# A nanobody against a NIPSNAP domain protein

The target is a NIPSNAP domain-containing protein from Pseudocercospora, possibly one domain of it: MSYIPALRTYTFKSATAAQTFLPFFKNAAYSLKQNHNVITTGVFRSTTNPAQVIAMVHYPITSQPGEIIKSYLTSEAFVKDTMGMDMKANVERVEEEILEVVEFE

The starting binder is a nanobody (VHH): QVQLQESGGGLVQAGGSLRLSCAAAGRTFDIFSTGWFRQAPGKEREFVGTMEWIFGTIYYADSVKGRFIISRDNAKNTVYLQMNSLKPEDTAVYYCAASKDLSKAAEEYQYWGQGTQVTVSS

Predicted complex (target, then binder):
Amino acid sequence: MSYIPALRTYTFKSATAAQTFLPFFKNAAYSLKQNHNVITTGVFRSTTNPAQVIAMVHYPITSQPGEIIKSYLTSEAFVKDTMGMDMKANVERVEEEILEVVEFE
Amino acid sequence: QVQLQESGGGLVQAGGSLRLSCAAAGRTFDIFSTGWFRQAPGKEREFVGTMEWIFGTIYYADSVKGRFIISRDNAKNTVYLQMNSLKPEDTAVYYCAASKDLSKAAEEYQYWGQGTQVTVSS
């Protein structure tokens, strides 16, 4: 199956906020897979900016990532995935870079 | 039902910085994203960057990545464009725009400001 790879860089207000909200990434990975067939292949802490968490995601090749983002962020799944968290107040920005697959051989 | 007002444009030397603001008023709950476009004389309107309001997902045009920073103030319904390391080719009228979707395409934006002139001199 073919996918559209992307890097999502989350910048939190602080290193403490980044640490506190790590469970969101597990919740979101599950919901995005179940509802949108988006595969998360890694979630990483930045070693040079401790307020950043980086997620490597793969959108279905036939999808438009912006439509998936809107659908997820306006869903009950997103509400559930952030329940008990104040993500909006603690996330300064999320920068997404759509990547191109390099094929070898 | 959404009104957008840009401010902060002006004349700046190459290598300098400038911050644009886009204040939104009206039925802002109809907006999913706010973005920036620019148009130089004799050229088509060009995507600069956009941000969705729920989580803050941002896309940048390749030509500005690393130099321009989009940020927001949720309490003021305001999006900012911090422009650093400005070049003469950044000279343009800068427009803010709002959309019900997250897109780089100008056609997907329903609301537009009047524009603010940015001029970068050598």

Residues are numbered sequentially along each chain, without an antibody numbering scheme. All structures and changes in binding described here are computed, and none is measured.

The site combines a helical face of the target, including Gly66, Ile69, Lys70, Leu73 and Phe78, with a strand edge around Val94 to Ile98. The binder's CDR2 pairs with that strand through backbone hydrogen bonds and sets Phe55 among hydrophobic side chains, while CDR1 and CDR3 meet the helical face. Each variant is compared with its parent, the best design up to that point.

## The loops around the target's Lys70

The first variant, K100D in CDR3, leaves predicted binding essentially unchanged. The binder's Lys100 hydrogen-bonds to the target's Lys70 through its backbone, and Asp100 does the same, which may explain why reversing the charge matters so little. Next door, the binder's Asp101 loses its salt bridge to Lys70 and sits near the target's similarly charged Glu67. The parent stays.

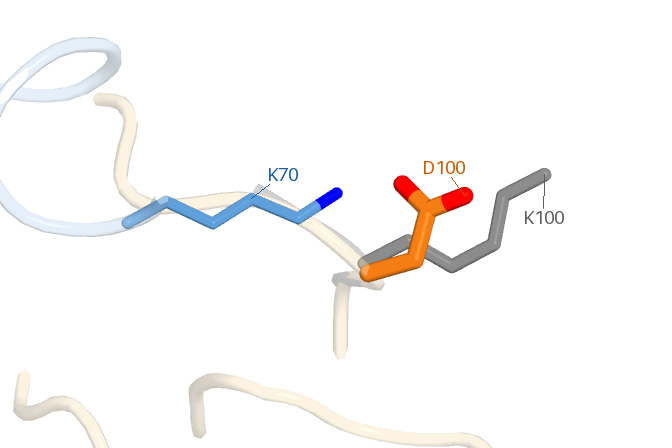
K100D beside the target's Lys70, with the old side chain in gray, the new one in orange and target residues in blue. The close-ups each come from a single predicted structure, whose polar contacts are dashed; the text follows the consensus of the predictions, so the two can differ.

F32K+F55H gives a large predicted loss. In the parent, Phe32 of CDR1 rests on the target's Lys70, and Phe55 of CDR2 nestles among the target's Tyr10, Phe24, Leu73, Phe78, Met87, Val91 and Val94. The variant has no reliable predicted structure with the target, so its new contacts are unknown. Lysine could repel Lys70 and histidine is polar for such oily surroundings, but the two effects cannot be separated.

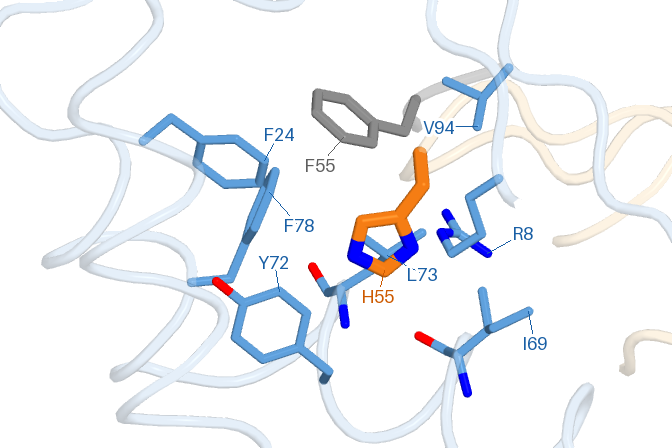
F55H with target residues including Phe24, Leu73, Phe78 and Val94.

F32H on its own also ranks far worse, and the model cannot place this binder with confidence. Phenylalanine offers a broad nonpolar face to the target's Lys70, whose side chain is mostly hydrocarbon. Histidine keeps a flat ring but is smaller and more polar, so ring shape alone appears insufficient here.

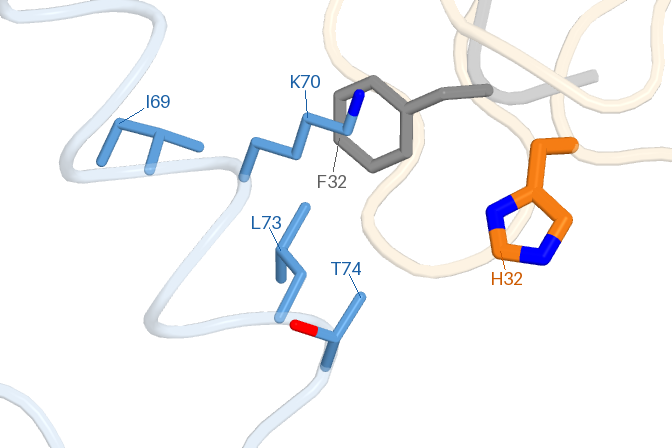
F32H near the target's Ile69, Lys70, Leu73 and Thr74.

With E52R+I58R, both in CDR2, predicted binding is sharply reduced. The parent's Glu52 lies against the target's Leu73. Its Ile58 touches the target's Arg93 and Glu95 and makes backbone hydrogen bonds to Val94 and Glu96. Long, positive arginines might crowd the interface or repel Lys70 and Arg93, though the variant's placement is too uncertain to implicate either mutation.

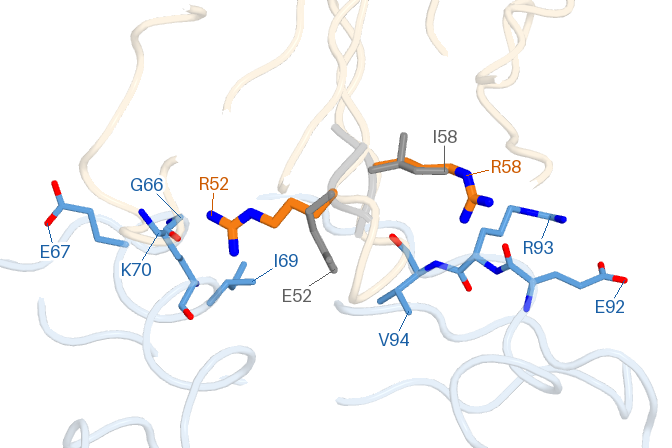
E52R+I58R with target residues including Ile69, Lys70, Arg93 and Val94.

L102M in CDR3 makes the nanobody much less likely to bind, by the model, and no trustworthy complex emerges. The binder's Leu102 sits on the target's Gly66 and Ile69. Because glycine has no side chain, a neighbor can settle close to the helix backbone there. Methionine is also hydrophobic and similar in size, so the result suggests that leucine's compact, branched shape matters.

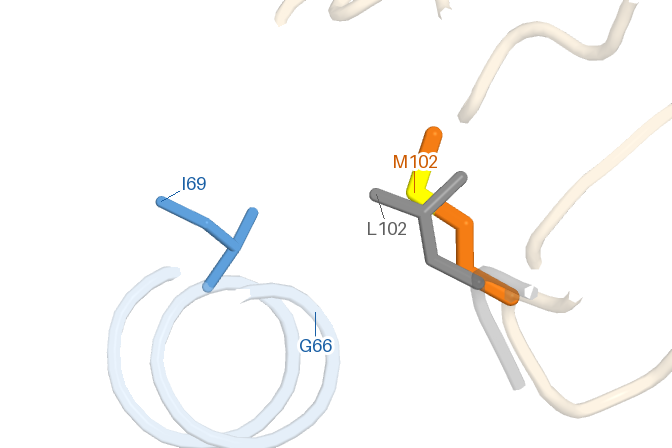
L102M against the target's Gly66 and Ile69.

D101T brings a predicted gain. The binder's Asp101 forms a salt bridge with the target's Lys70, whereas Thr101 hydrogen-bonds to the target's Glu67. A neutral hydroxyl plausibly suits a spot flanked by both charges, since it can donate a hydrogen bond to the glutamate that aspartate would repel. Elsewhere, the binder's Ile54 and Ile58 lose contact with the target's Phe78 and Arg93, respectively, and the binder's Asp62 comes near the target's negative Glu97. Despite these apparent costs, the variant becomes the parent.

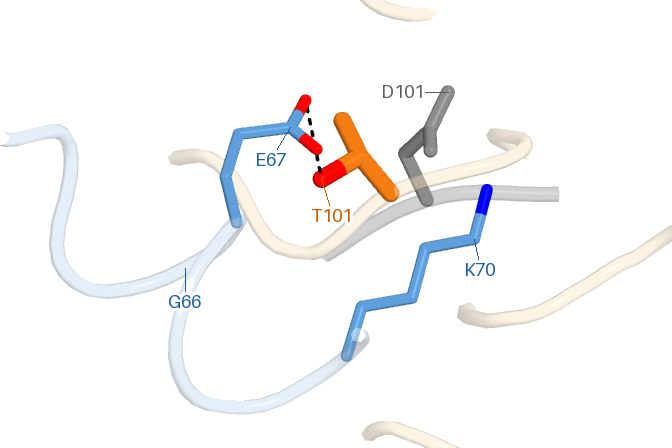
D101T among the target's Gly66, Glu67 and Lys70.

## The hydrophobic patch, the strand edge and the adjoining helix

T57K+L102F ranks far below this parent, with no dependable binding arrangement. The binder's Thr57, in CDR2, starts out hydrogen-bonded to the target's Arg8, so a lysine there could bring like charges together. Phenylalanine at binder position 102 may be too bulky for leucine's seat on Gly66 and Ile69. Either mutation, or both, could be responsible.

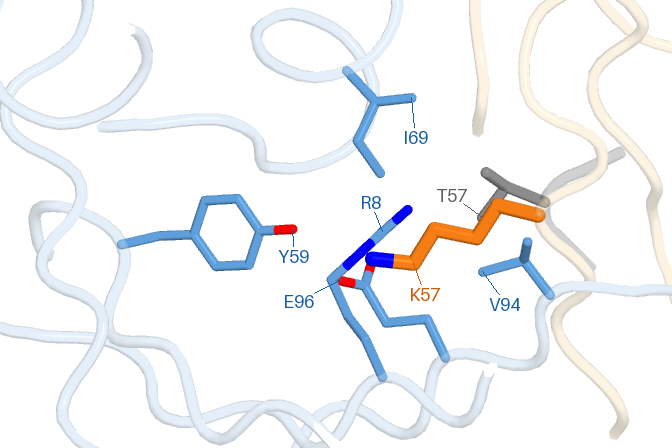
T57K with the target's Arg8, Tyr59, Ile69, Val94 and Glu96.

For I54W in CDR2, the predicted loss is large. The parent's Ile54 leans on the target's Leu73, but the model gives no firm position for the tryptophan variant. Both side chains are hydrophobic, so the likelier difficulty is fitting a broad, rigid double ring where an isoleucine sits.

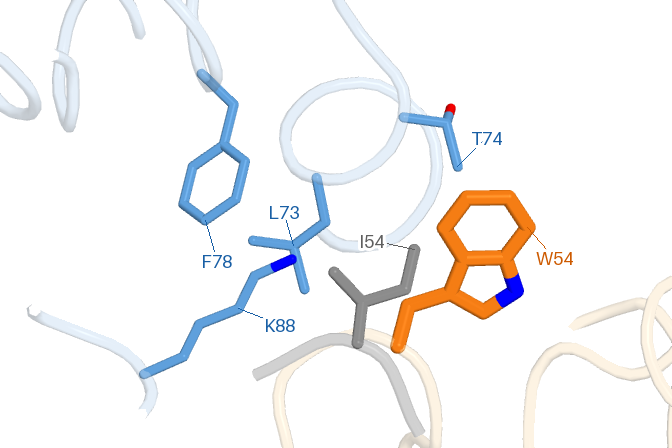
I54W near the target's Leu73, Thr74, Phe78 and Lys88.

F55M greatly improves predicted binding. The binder's Met55 retains phenylalanine's contacts with the target's Leu73, Phe78, Met87 and Val91, while giving up Tyr10, Phe24 and Val94. The shorter set of contacts does not itself explain the gain. One possibility is that a flexible nonpolar chain adapts to this patch with less strain than a rigid ring. Met55 is carried forward along with Thr101.

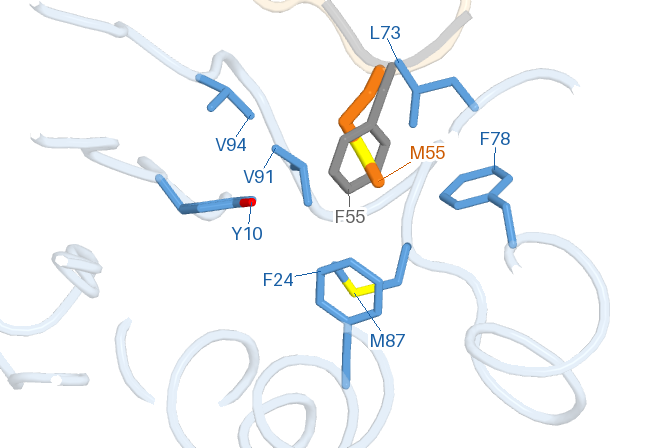
F55M among the target's Tyr10, Phe24, Leu73, Phe78, Met87, Val91 and Val94.

L102S reduces predicted binding severely and leaves the complex poorly defined. Serine is too short and polar to reproduce the binder leucine's cover over the target's Gly66 and Ile69. Taken with the methionine result, this suggests that the position needs both nonpolar bulk and a particular shape.

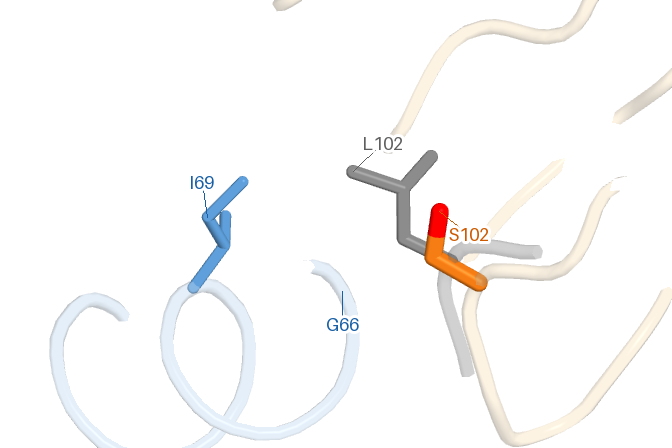
L102S beside the target's Gly66 and Ile69.

The variant G56V+I58A is far less likely to bind, by the model, which finds no convincing way to seat it. In the parent, both binder positions make backbone hydrogen bonds to the target strand: Gly56 to Val94, and Ile58 to Val94 and Glu96. Such bonds need no particular side chain, but they do need the right backbone shape. Valine may forbid a turn that glycine allows, while alanine favors strands less than isoleucine and offers less surface to the target's Arg93. Their separate effects are unknown.

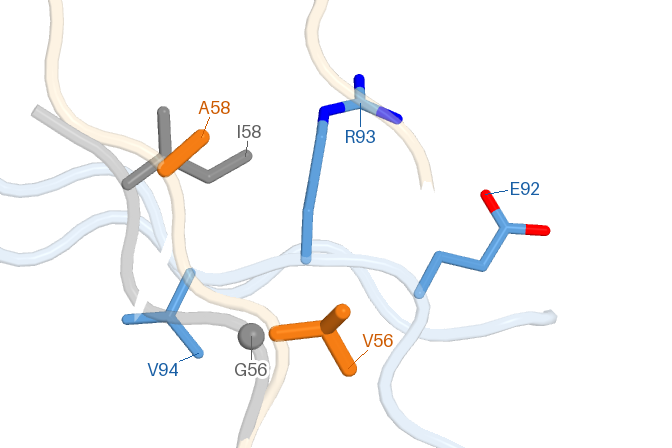
G56V+I58A along the target's Glu92, Arg93 and Val94.

T57I+K100D ranks better. In this parent, the binder's Thr57 only grazes the target's Arg8, Ile69, Val94 and Glu96. Ile57 makes nonpolar contact with Ile69 and Val94, linking helix and strand while keeping threonine's strand-friendly branching. The binder's Asp100 preserves the backbone hydrogen bond to Lys70. Meanwhile, the binder's Met55 loses the target's Val91, and Gly56 loses its hydrogen bond to Val94. K100D alone made little difference in the starting design, which points to Ile57 as the likelier source of the gain, although the background has since changed. Both mutations enter the parent.

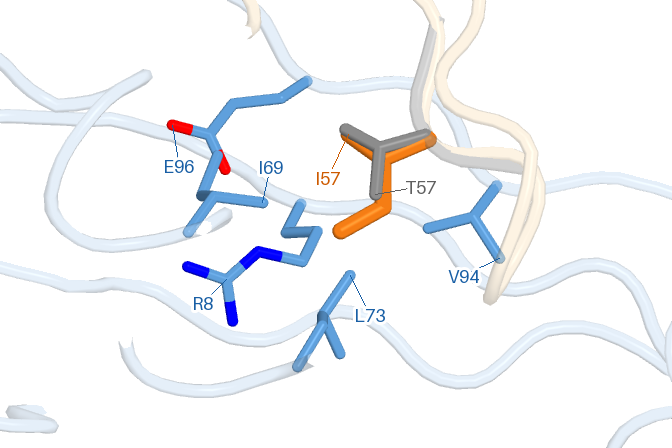
T57I with the target's Arg8, Ile69, Leu73, Val94 and Glu96.

## The target helix from Gly66 to Thr74

A predicted loss follows T101Y. The binder's Thr101 hydrogen-bonds to the target's Glu67, whereas Tyr101 merely lies against it. Tyrosine also has a hydroxyl, but carries it at the far end of a ring, probably too far out to make the same bond.

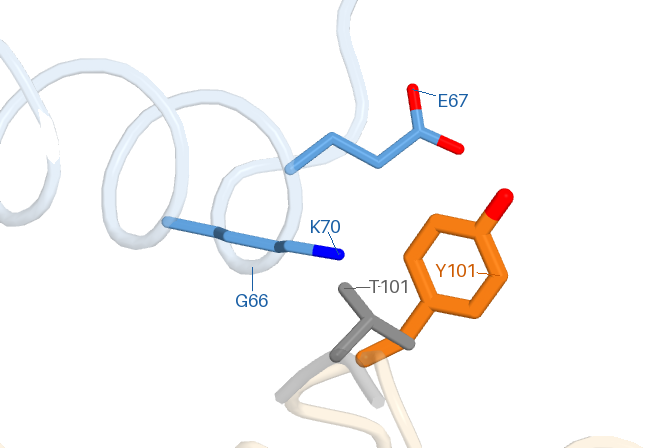
T101Y among the target's Gly66, Glu67 and Lys70.

E52W ranks much worse, and how this variant would meet the target is unresolved. The binder's Glu52 touches the target's Leu73, so a hydrophobic replacement is chemically reasonable. Tryptophan may simply be too large, or the glutamate may help to shape the loop. The contacts do not distinguish these explanations.

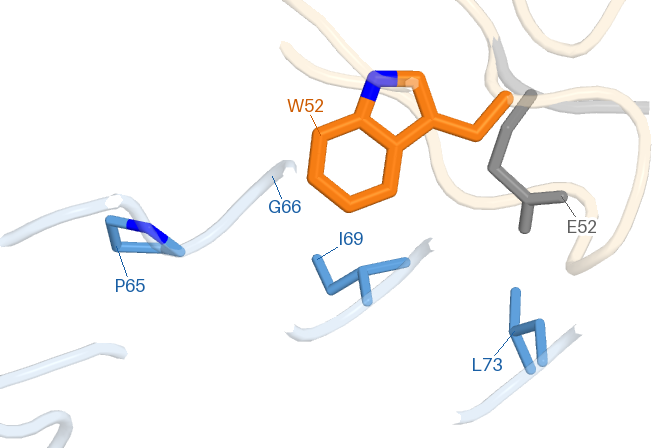
E52W near the target's Pro65, Gly66, Ile69 and Leu73.

With L102N, predicted binding falls steeply. The binder's Asn102 still touches the target's Gly66 and adds a hydrogen bond to its backbone, but leucine's contact with Ile69 is gone. The binder's Phe32, which reaches Ile69 in this parent, loses it too. Asparagine resembles leucine in outline, so the inference is that a new hydrogen bond cannot repay the lost hydrophobic packing.

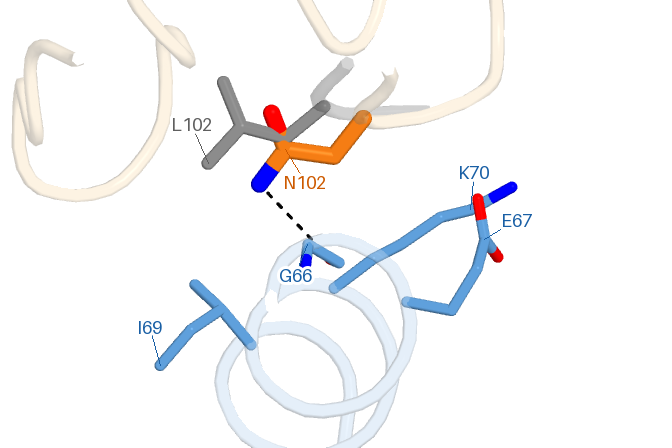
L102N with the target's Gly66, Glu67, Ile69 and Lys70.

I54L+L102E produces a large predicted loss, without a credible model of the complex. In the parent, Ile54 contacts the target's Leu73 and Phe78, and Leu102 covers Gly66 and Ile69. Glutamate would put a charge on that nonpolar spot, close to the target's Glu67. Given the other results at position 102, this could be enough to explain the loss, so the effect of I54L remains open.

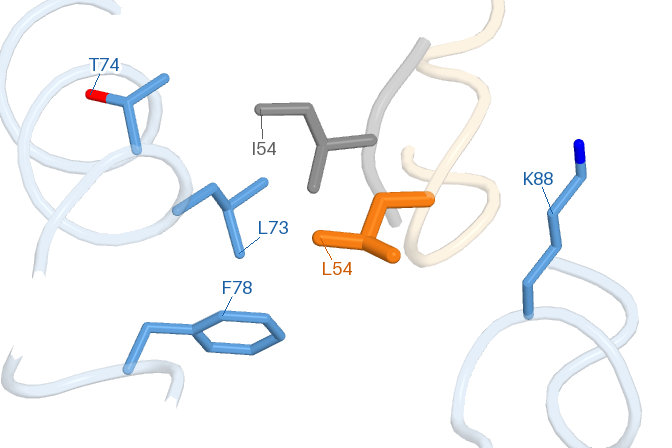
I54L near the target's Leu73, Thr74, Phe78 and Lys88.

## The whole interface

The best design carries F55M+T57I+K100D+D101T. It ranks far better than the starting nanobody, and its interface is predicted with confidence.

Its sequence is: QVQLQESGGGLVQAGGSLRLSCAAAGRTFDIFSTGWFRQAPGKEREFVGTMEWIMGIIYYADSVKGRFIISRDNAKNTVYLQMNSLKPEDTAVYYCAASDTLSKAAEEYQYWGQGTQVTVSS

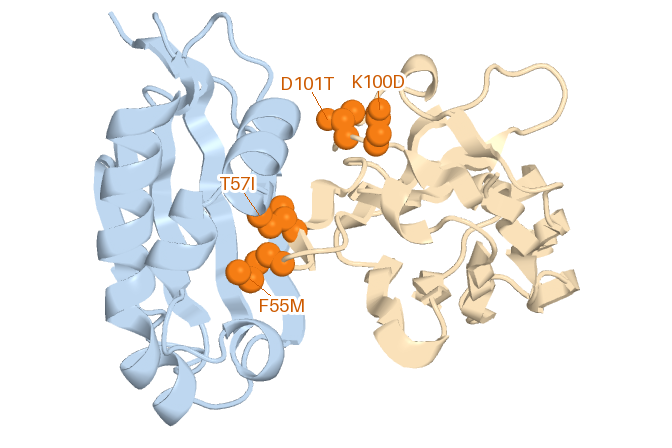
The final complex, with the target in pale blue, the binder in pale orange and side chains that differ from the start as orange spheres.

The predictions favor well-fitted nonpolar side chains at the center of this interface. On the binder, that means flexible Met55 against the target's Leu73, Phe78 and Met87, with Ile54 beside it and probably Ile57 across Ile69 and Val94. It also means Phe32 over the target's Ile69 and Lys70, and Leu102 on Gly66 and Ile69. No variant that replaces Leu102 holds up, even with methionine.

Along the target strand, the modelled interface relies on backbone pairing by the binder's Ile58. The binder's Tyr59 adds a hydrogen bond to Glu96, Tyr60 rests on Glu95, and Lys65 forms a salt bridge with Glu97, although these three were never varied. Facing the target's Glu67, the predictions favor a small neutral hydrogen-bond donor such as Thr101. Binder position 100 makes its contact through the backbone and appears to accept either charge.

The changes to avoid, by the model, are tryptophan at binder positions 52 and 54, histidine at 32, tyrosine at 101, and polar or differently shaped residues at 102. New positive charges in CDR2 and the loss of Gly56 also look unfavorable, but that evidence comes only from paired mutations.